Biochemist: The target is a phage terminase large subunit C-terminal domain-containing protein from Bacillota.

Its sequence is: MVYSLCKYAERQGRKDVHDPTAFVALAVDQNEKKIYIFDELYQKGLSNQKIYERLAEKGYEKSTIIADSAEPKSIDELKRLGLRRIRGCSKGRDSVMHGIQFIQNYKIIIHPKCIHFIEEINNYVYAKDREGNTLNKPIDEFNHLMDAMRYAMEVFMEKRKARAVPSLY

The starting minibinder is: MRYIEIDKDGNVVREVDNSDVVPLEPGEALDLETGERKPIEDLPENIKNAVNASKLFPVLRQDPDSPGEYVIRLD

This is the structural model for those sequences.
Amino acid sequence: MVYSLCKYAERQGRKDVHDPTAFVALAVDQNEKKIYIFDELYQKGLSNQKIYERLAEKGYEKSTIIADSAEPKSIDELKRLGLRRIRGCSKGRDSVMHGIQFIQNYKIIIHPKCIHFIEEINNYVYAKDREGNTLNKPIDEFNHLMDAMRYAMEVFMEKRKARAVPSLY
Amino acid sequence: MRYIEIDKDGNVVREVDNSDVVPLEPGEALDLETGERKPIEDLPENIKNAVNASKLFPVLRQDPDSPGEYVIRLD
């Protein structure tokens, strides 16, 4: 099982949008090409201490967690707090569409309790230009849990990160 | 060909086997209550949103009791 965390941190000297903490727990059946979304944490205003407490309460303290590598200080702090197996993902613009295209080979099956994940995936579409033409990139909305899923799935895209995935059912 | 069955709330409940599918054009839907074909543009907004999102990620909800309302040809 692989878990992923996406958190938007404030930029230096700016107080823009405070994105929610977006955590997704997923299991992958590579033989049947299925992604099972079985748990989430989606909440604004969580400190790293609160993120740790919530994930530890859910039983994920010792789990492999792939996080947004743009936040190395947050990753280090969460590891010090007790998320021993948290690490950063790969990032890049080509990496976004490459990750999406990889996931498009899978059928996504979502536990009904993951209401925020369901909301995002039901609204996550290709972007359009001003003339209505579809672009080869996603919109920049409804993407927090979608990014978290993409980070987790990187484990299966590279041989070193894509360990054997036993049947998780 | 990619066909999906969507319930009244916009959830994809099944991928449809082509063995029993009424011939549809891309972007057409079959209203399972009335038996009428209509373009996706004439569907409720929540259904149209779900159809557009399904073009990015193919999703199947685990709700075996939800009846389908529309069968839609995506491509």

Structural biologist: All structures and effects on binding here are computed predictions, not measurements.

Biochemist: With the starting binder as the reference, what comes of changing N to D at position 49 and L to I at position 60?

Structural biologist: Predicted affinity is lower. In the reference, the binder's helix residue N49 grazes target N122 and N123, while its strand residue L60 rests against target K107 and forms a backbone hydrogen bond with I108. The mutant has no reliable placement on the target, so its contacts are unknown and neither change can be singled out.

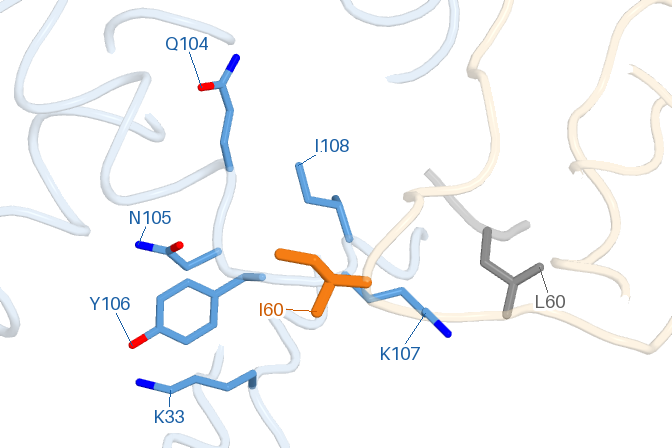
L to I at position 60, overlaid on the reference pose near target K107 and I108, with the old side chain gray, the new one orange and target residues blue. Here and below, any dashes link polar atoms that lie close in one sampled model; a bond that most other predictions lack is treated as absent in the text.

Biochemist: What about A to I at position 53 with L to F at position 56?

Structural biologist: That mutant underperforms in silico. Both positions are on the binder's helix, where A53 lies against target N122 and N123, and L56 against target I100, Y124 and Y126. Each replacement is bulkier and may crowd a close fit, though the mutant's pose is too uncertain to show this.

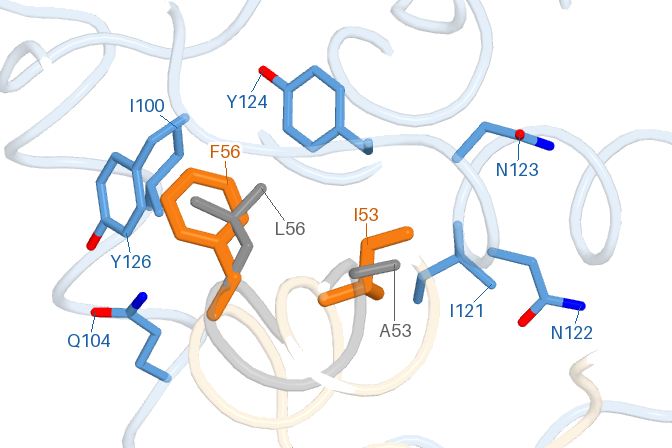
A to I at position 53 and L to F at position 56, with target I100, N122, N123, Y124 and Y126.

Biochemist: And A to N at position 50 with A to H at position 53?

Structural biologist: Predicted affinity decreases. Binder A50 only brushes target N122, whereas A53, a helical turn along, sits against it. No dependable complex emerges, but histidine, like isoleucine, may need more room than position 53 offers.

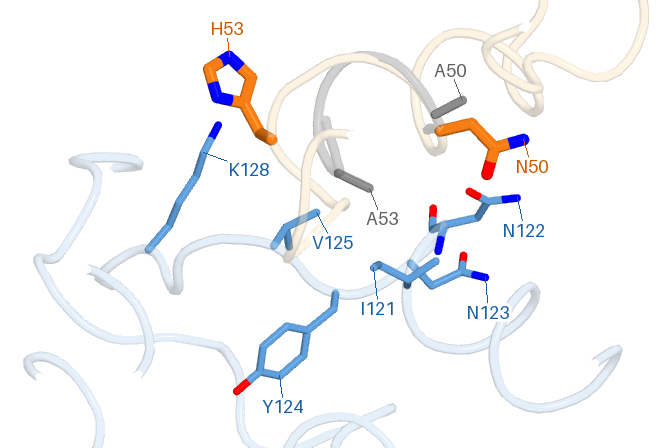
A to N at position 50 and A to H at position 53, overlaid on the reference pose beside target N122 and N123.

Biochemist: How does A to L at position 53 fare alongside Q to F at position 62?

Structural biologist: The pair is expected to reduce affinity. Leucine puts a larger nonpolar group where alanine meets the target's polar asparagines. In a binder loop, phenylalanine replaces a flexible glutamine that leans on target I109. A ring might seem suited to that hydrophobic neighbor, but there is no trustworthy pose to show such a contact.

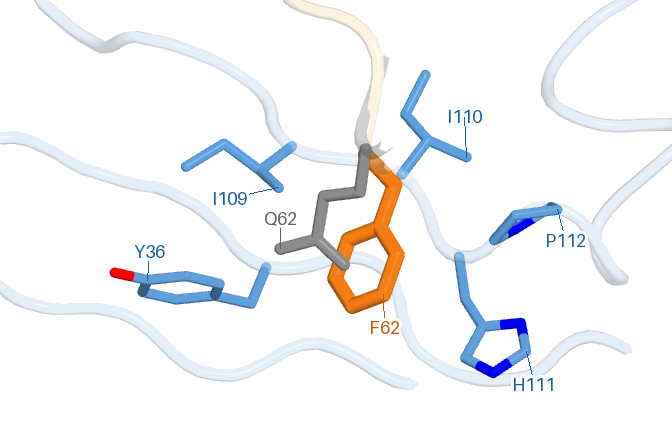
Q to F at position 62, near target I109, I110 and H111.

Biochemist: Suppose the changes are F to I at position 57 and L to M at position 60.

Structural biologist: Predicted affinity is lower. Binder F57, in the loop between helix and strand, fills a largely hydrophobic pocket formed by target I100, I103, Q104, I108, I121, Y124, M146 and M149. The smaller isoleucine plausibly underfills it. However, the mutant cannot be placed with confidence, and methionine at the position beside target K107 could also contribute.

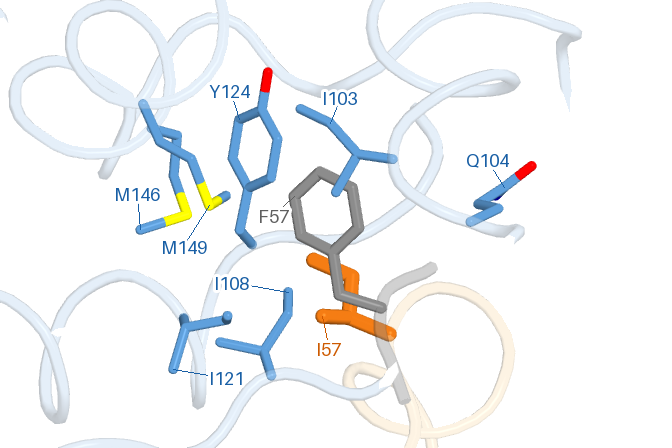
F to I at position 57, overlaid on the reference pose among target I103, I108, I121, Y124, M146 and M149.

Biochemist: What follows from L to A at position 56, P to L at position 58 and Q to N at position 62?

Structural biologist: This mutant underperforms in silico, and its binding geometry is unresolved. Alanine removes most of the side chain that meets target I100, Y124 and Y126, and asparagine shortens the one reaching target I109. Binder P58 hydrogen-bonds through its backbone to target I108, which leucine could in principle also do. Lost packing is a reasonable guess.

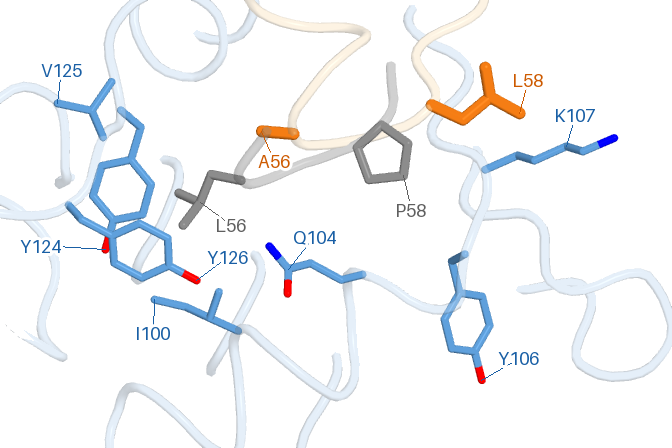
L to A at position 56 and P to L at position 58, with target I100, Q104, K107, Y124 and Y126.

Biochemist: And A to Y at position 53 with Q to F at position 62?

Structural biologist: Predicted affinity decreases, so the starting binder remains the reference. Without a credible pose, I cannot say what replaces the contacts with target N122, N123 and I109. Every larger residue at binder position 53 accompanies a loss, which suggests limited space, although each comes with another change.

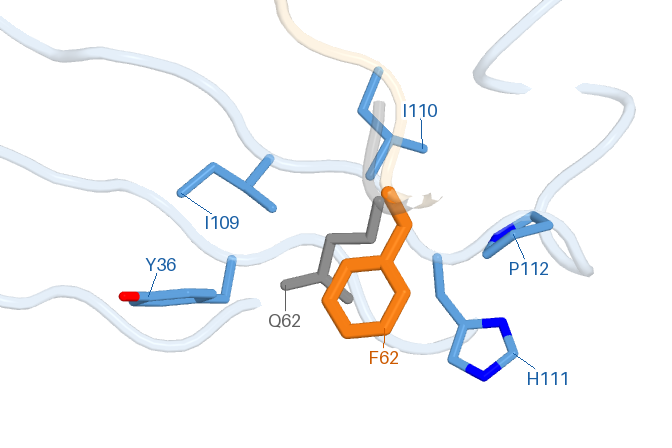
Q to F at position 62, with target Y36, I109, H111 and P112.

Biochemist: What about A to S at position 50 with L to I at position 60?

Structural biologist: Predicted affinity is higher, and this mutant becomes the reference. Binder S50 skims target N122 much as alanine does. Binder I60 keeps the contact with target K107 and the backbone hydrogen bond to I108, and adds backbone bonding to I110. Isoleucine favors extended strands, which might help that pairing. Yet the same change accompanies a loss when paired with aspartate at position 49, so any benefit seems to depend on context.

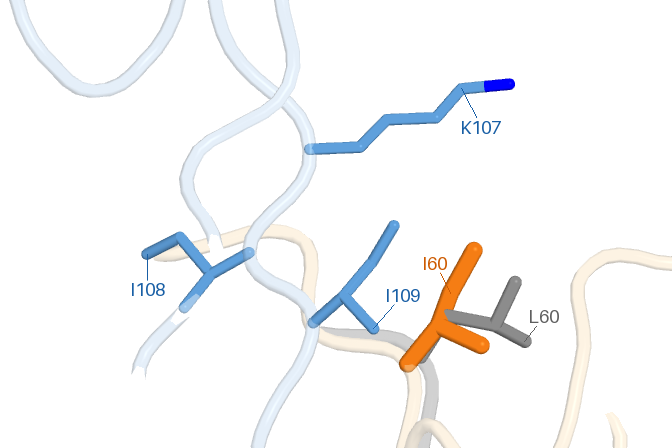
L to I at position 60, beside target K107, I108 and I109.

Biochemist: From there, what happens with G to N at position 10, L to W at position 56 and Q to Y at position 62?

Structural biologist: Predicted affinity is much lower, and no clear binding mode emerges. In the reference, the binder's loop residue G10 lightly touches target N122, and its L56 nestles against target I100, Y124, V125 and Y126. Binder Q62 meets target I109 and bonds to the backbone of I110. Tryptophan may be too large for the leucine's site, though either loop change could also matter.

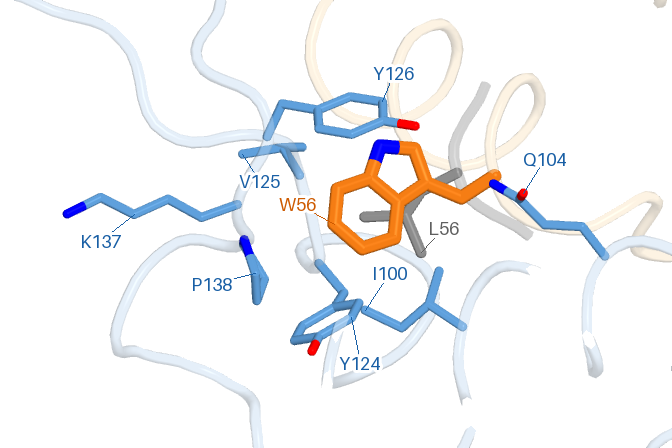
L to W at position 56, among target I100, Y124, V125 and Y126.

Biochemist: How about N to R at position 11 and L to P at position 56?

Structural biologist: They are expected to reduce affinity greatly. The binder's loop residue N11 hydrogen-bonds to target N122, and its L56 has a backbone hydrogen bond to target Q104 besides its packing. Proline lacks a backbone amide hydrogen and may distort the helix, while arginine may not reproduce asparagine's bond. Both ideas are inferences, since the mutant's placement is uncertain.

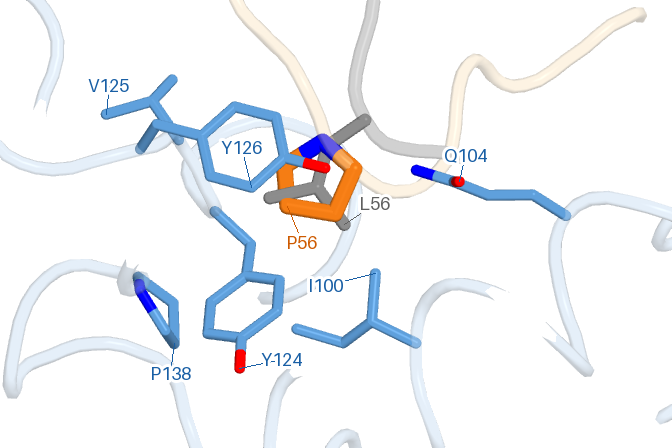
L to P at position 56, near target I100, Q104, Y124 and Y126.

Biochemist: Take G to N at position 10, K to V at position 55 and P to V at position 58.

Structural biologist: That mutant underperforms in silico by a wide margin. Binder G10 has only a glancing contact with target N122, as K55 does with target Q104 and Y126, and P58 bonds through its backbone. Those contacts do not explain the loss, and the new ones are unresolved. The binder's own shape may suffer, since valine is poorly suited to helices.

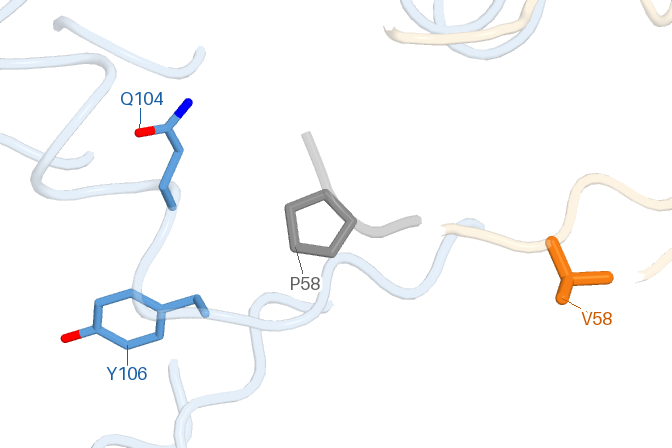
P to V at position 58, overlaid on the reference pose near target Q104 and Y106.

Biochemist: And V to K at position 22 with L to P at position 56?

Structural biologist: Predicted affinity decreases sharply, with no convincing pose. Binder V22 is in a loop without persistent target contact, so suspicion falls on losing the leucine that meets target I100 and the tyrosines. Both mutants with proline there fare very poorly, although neither isolates it.

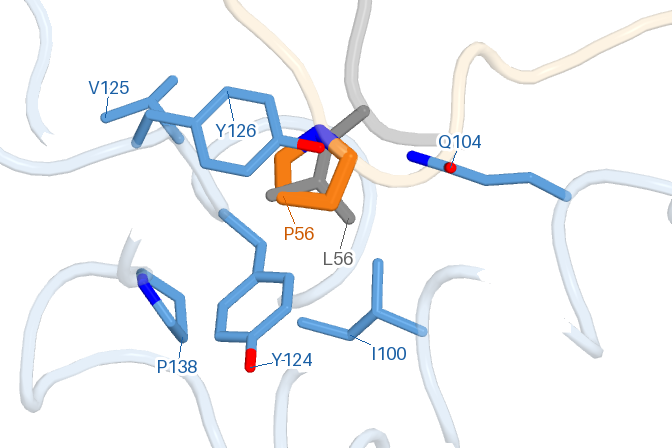
L to P at position 56, with target I100, Y124, V125 and Y126.

Biochemist: What comes of P to R at position 58 and I to E at position 60?

Structural biologist: Predicted affinity increases, and both changes pass into the reference. Binder E60 retains the packing against target K107 and the backbone bonds to I108 and I110, and gains a salt bridge with K107. Binder R58 keeps the backbone bond to target I108 but brings a positive charge near that same lysine. The salt bridge plausibly outweighs this repulsion, though the separate effects are unknown.

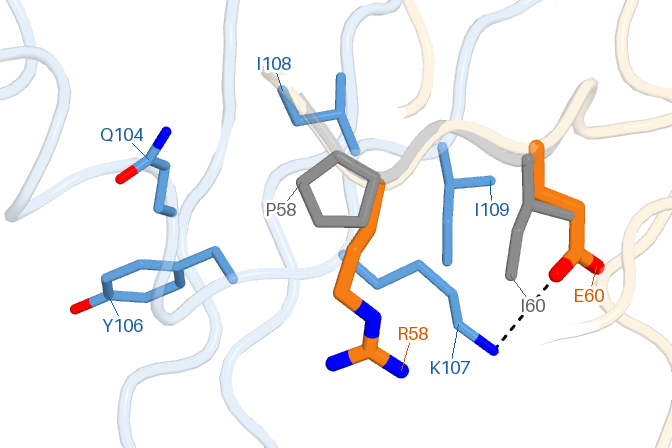
P to R at position 58 and I to E at position 60, beside target K107 and I108.

Biochemist: What about V to I at position 13, N to S at position 18 and N to R at position 52?

Structural biologist: This mutant outperforms the reference in silico and takes its place. Binder positions 13, in a strand, and 18, in a loop, have no lasting target contact before or after. On the helix, R52 merely grazes target V125, as the asparagine does. Elsewhere, binder R61 gains packing against target I118, while binder Q62 loses it against target I109. The changed residues' own contacts do not explain the gain.

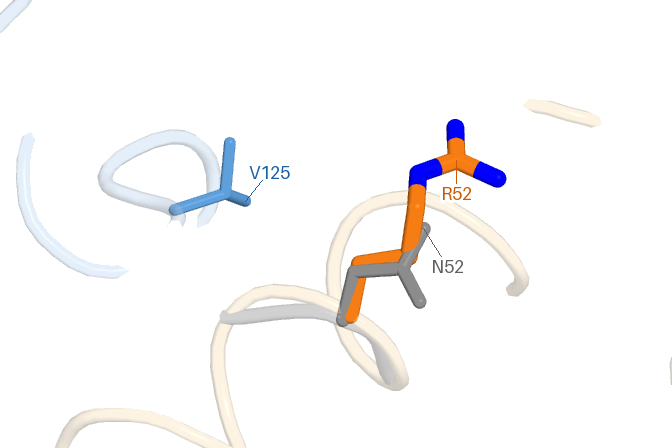
N to R at position 52, near target V125.

Biochemist: And R to N at position 52 with E to I at position 60?

Structural biologist: Predicted affinity is far lower, so the reference stands. Binder position 52 still only brushes target V125. Binder I60 preserves the backbone bonds to target I108 and I110 but loses both the salt bridge and the packing with K107, while binder Q62 shifts from target H111 to I109. Losing glutamate seems the likelier cause, perhaps more so with binder R58 still nearby, but position 52 may contribute.

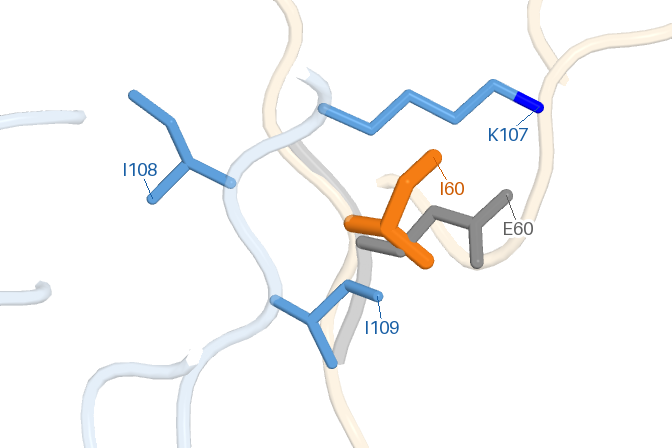
E to I at position 60, with target K107, I108 and I109.

Biochemist: How do S to D at position 50, K to R at position 55 and L to T at position 56 fare?

Structural biologist: Together they are expected to reduce affinity substantially, and none is kept. The faint contact of binder position 50 moves from target N122 to N123. Binder R55 and T56 gain hydrogen bonds to the target backbone at N122 and Y124, respectively, and binder Q62 regains contact with target I109. T56 still bonds to target Q104 and rests against Y124, but lacks leucine's packing with I100, V125 and Y126. The new polar bonds apparently cannot make up for that lost coverage.

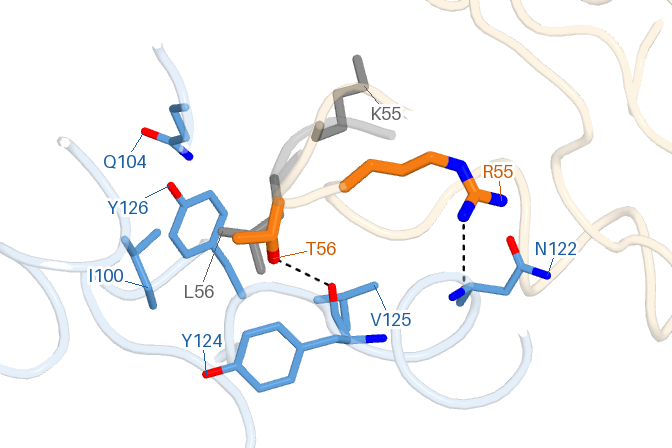
K to R at position 55 and L to T at position 56, with target I100, Q104, N122, Y124 and Y126.

Biochemist: Which design comes out best overall?

Structural biologist: The one carrying I13, S18, S50, R52, R58 and E60. Its predicted affinity is much higher than the starting binder's, and its interface is confidently modelled.

Its sequence is: MRYIEIDKDGNVIREVDSSDVVPLEPGEALDLETGERKPIEDLPENIKNSVRASKLFRVERQDPDSPGEYVIRLD

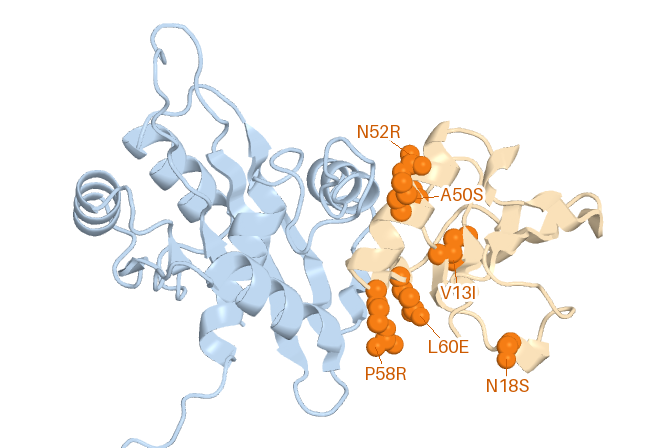
The whole final complex, with the target pale blue, the binder pale orange and side chains that differ from the start as orange spheres.

Biochemist: So what does this target want from a binder?

Structural biologist: The predictions favor a hydrophobic center, with binder F57 in the pocket around target I103, I108 and I121, and binder L56 against target I100 and Y124 through Y126. Next to it, they favor a strand that pairs with the target backbone at I108 and I110, with binder V59 against target I110 and I121, and binder R61 against target P112 and I118. Acidic side chains at binder positions 15 and 60 complement target K107, while binder N11 and N49 hydrogen-bond to target N122 and N123, respectively.

Because the changes come in groups, the cautions are inferences. The predictions favor keeping alanine at position 53 and phenylalanine at 57, and they argue against giving up the glutamate at 60 or swapping the leucine at 56 for something smaller, an aromatic ring or proline.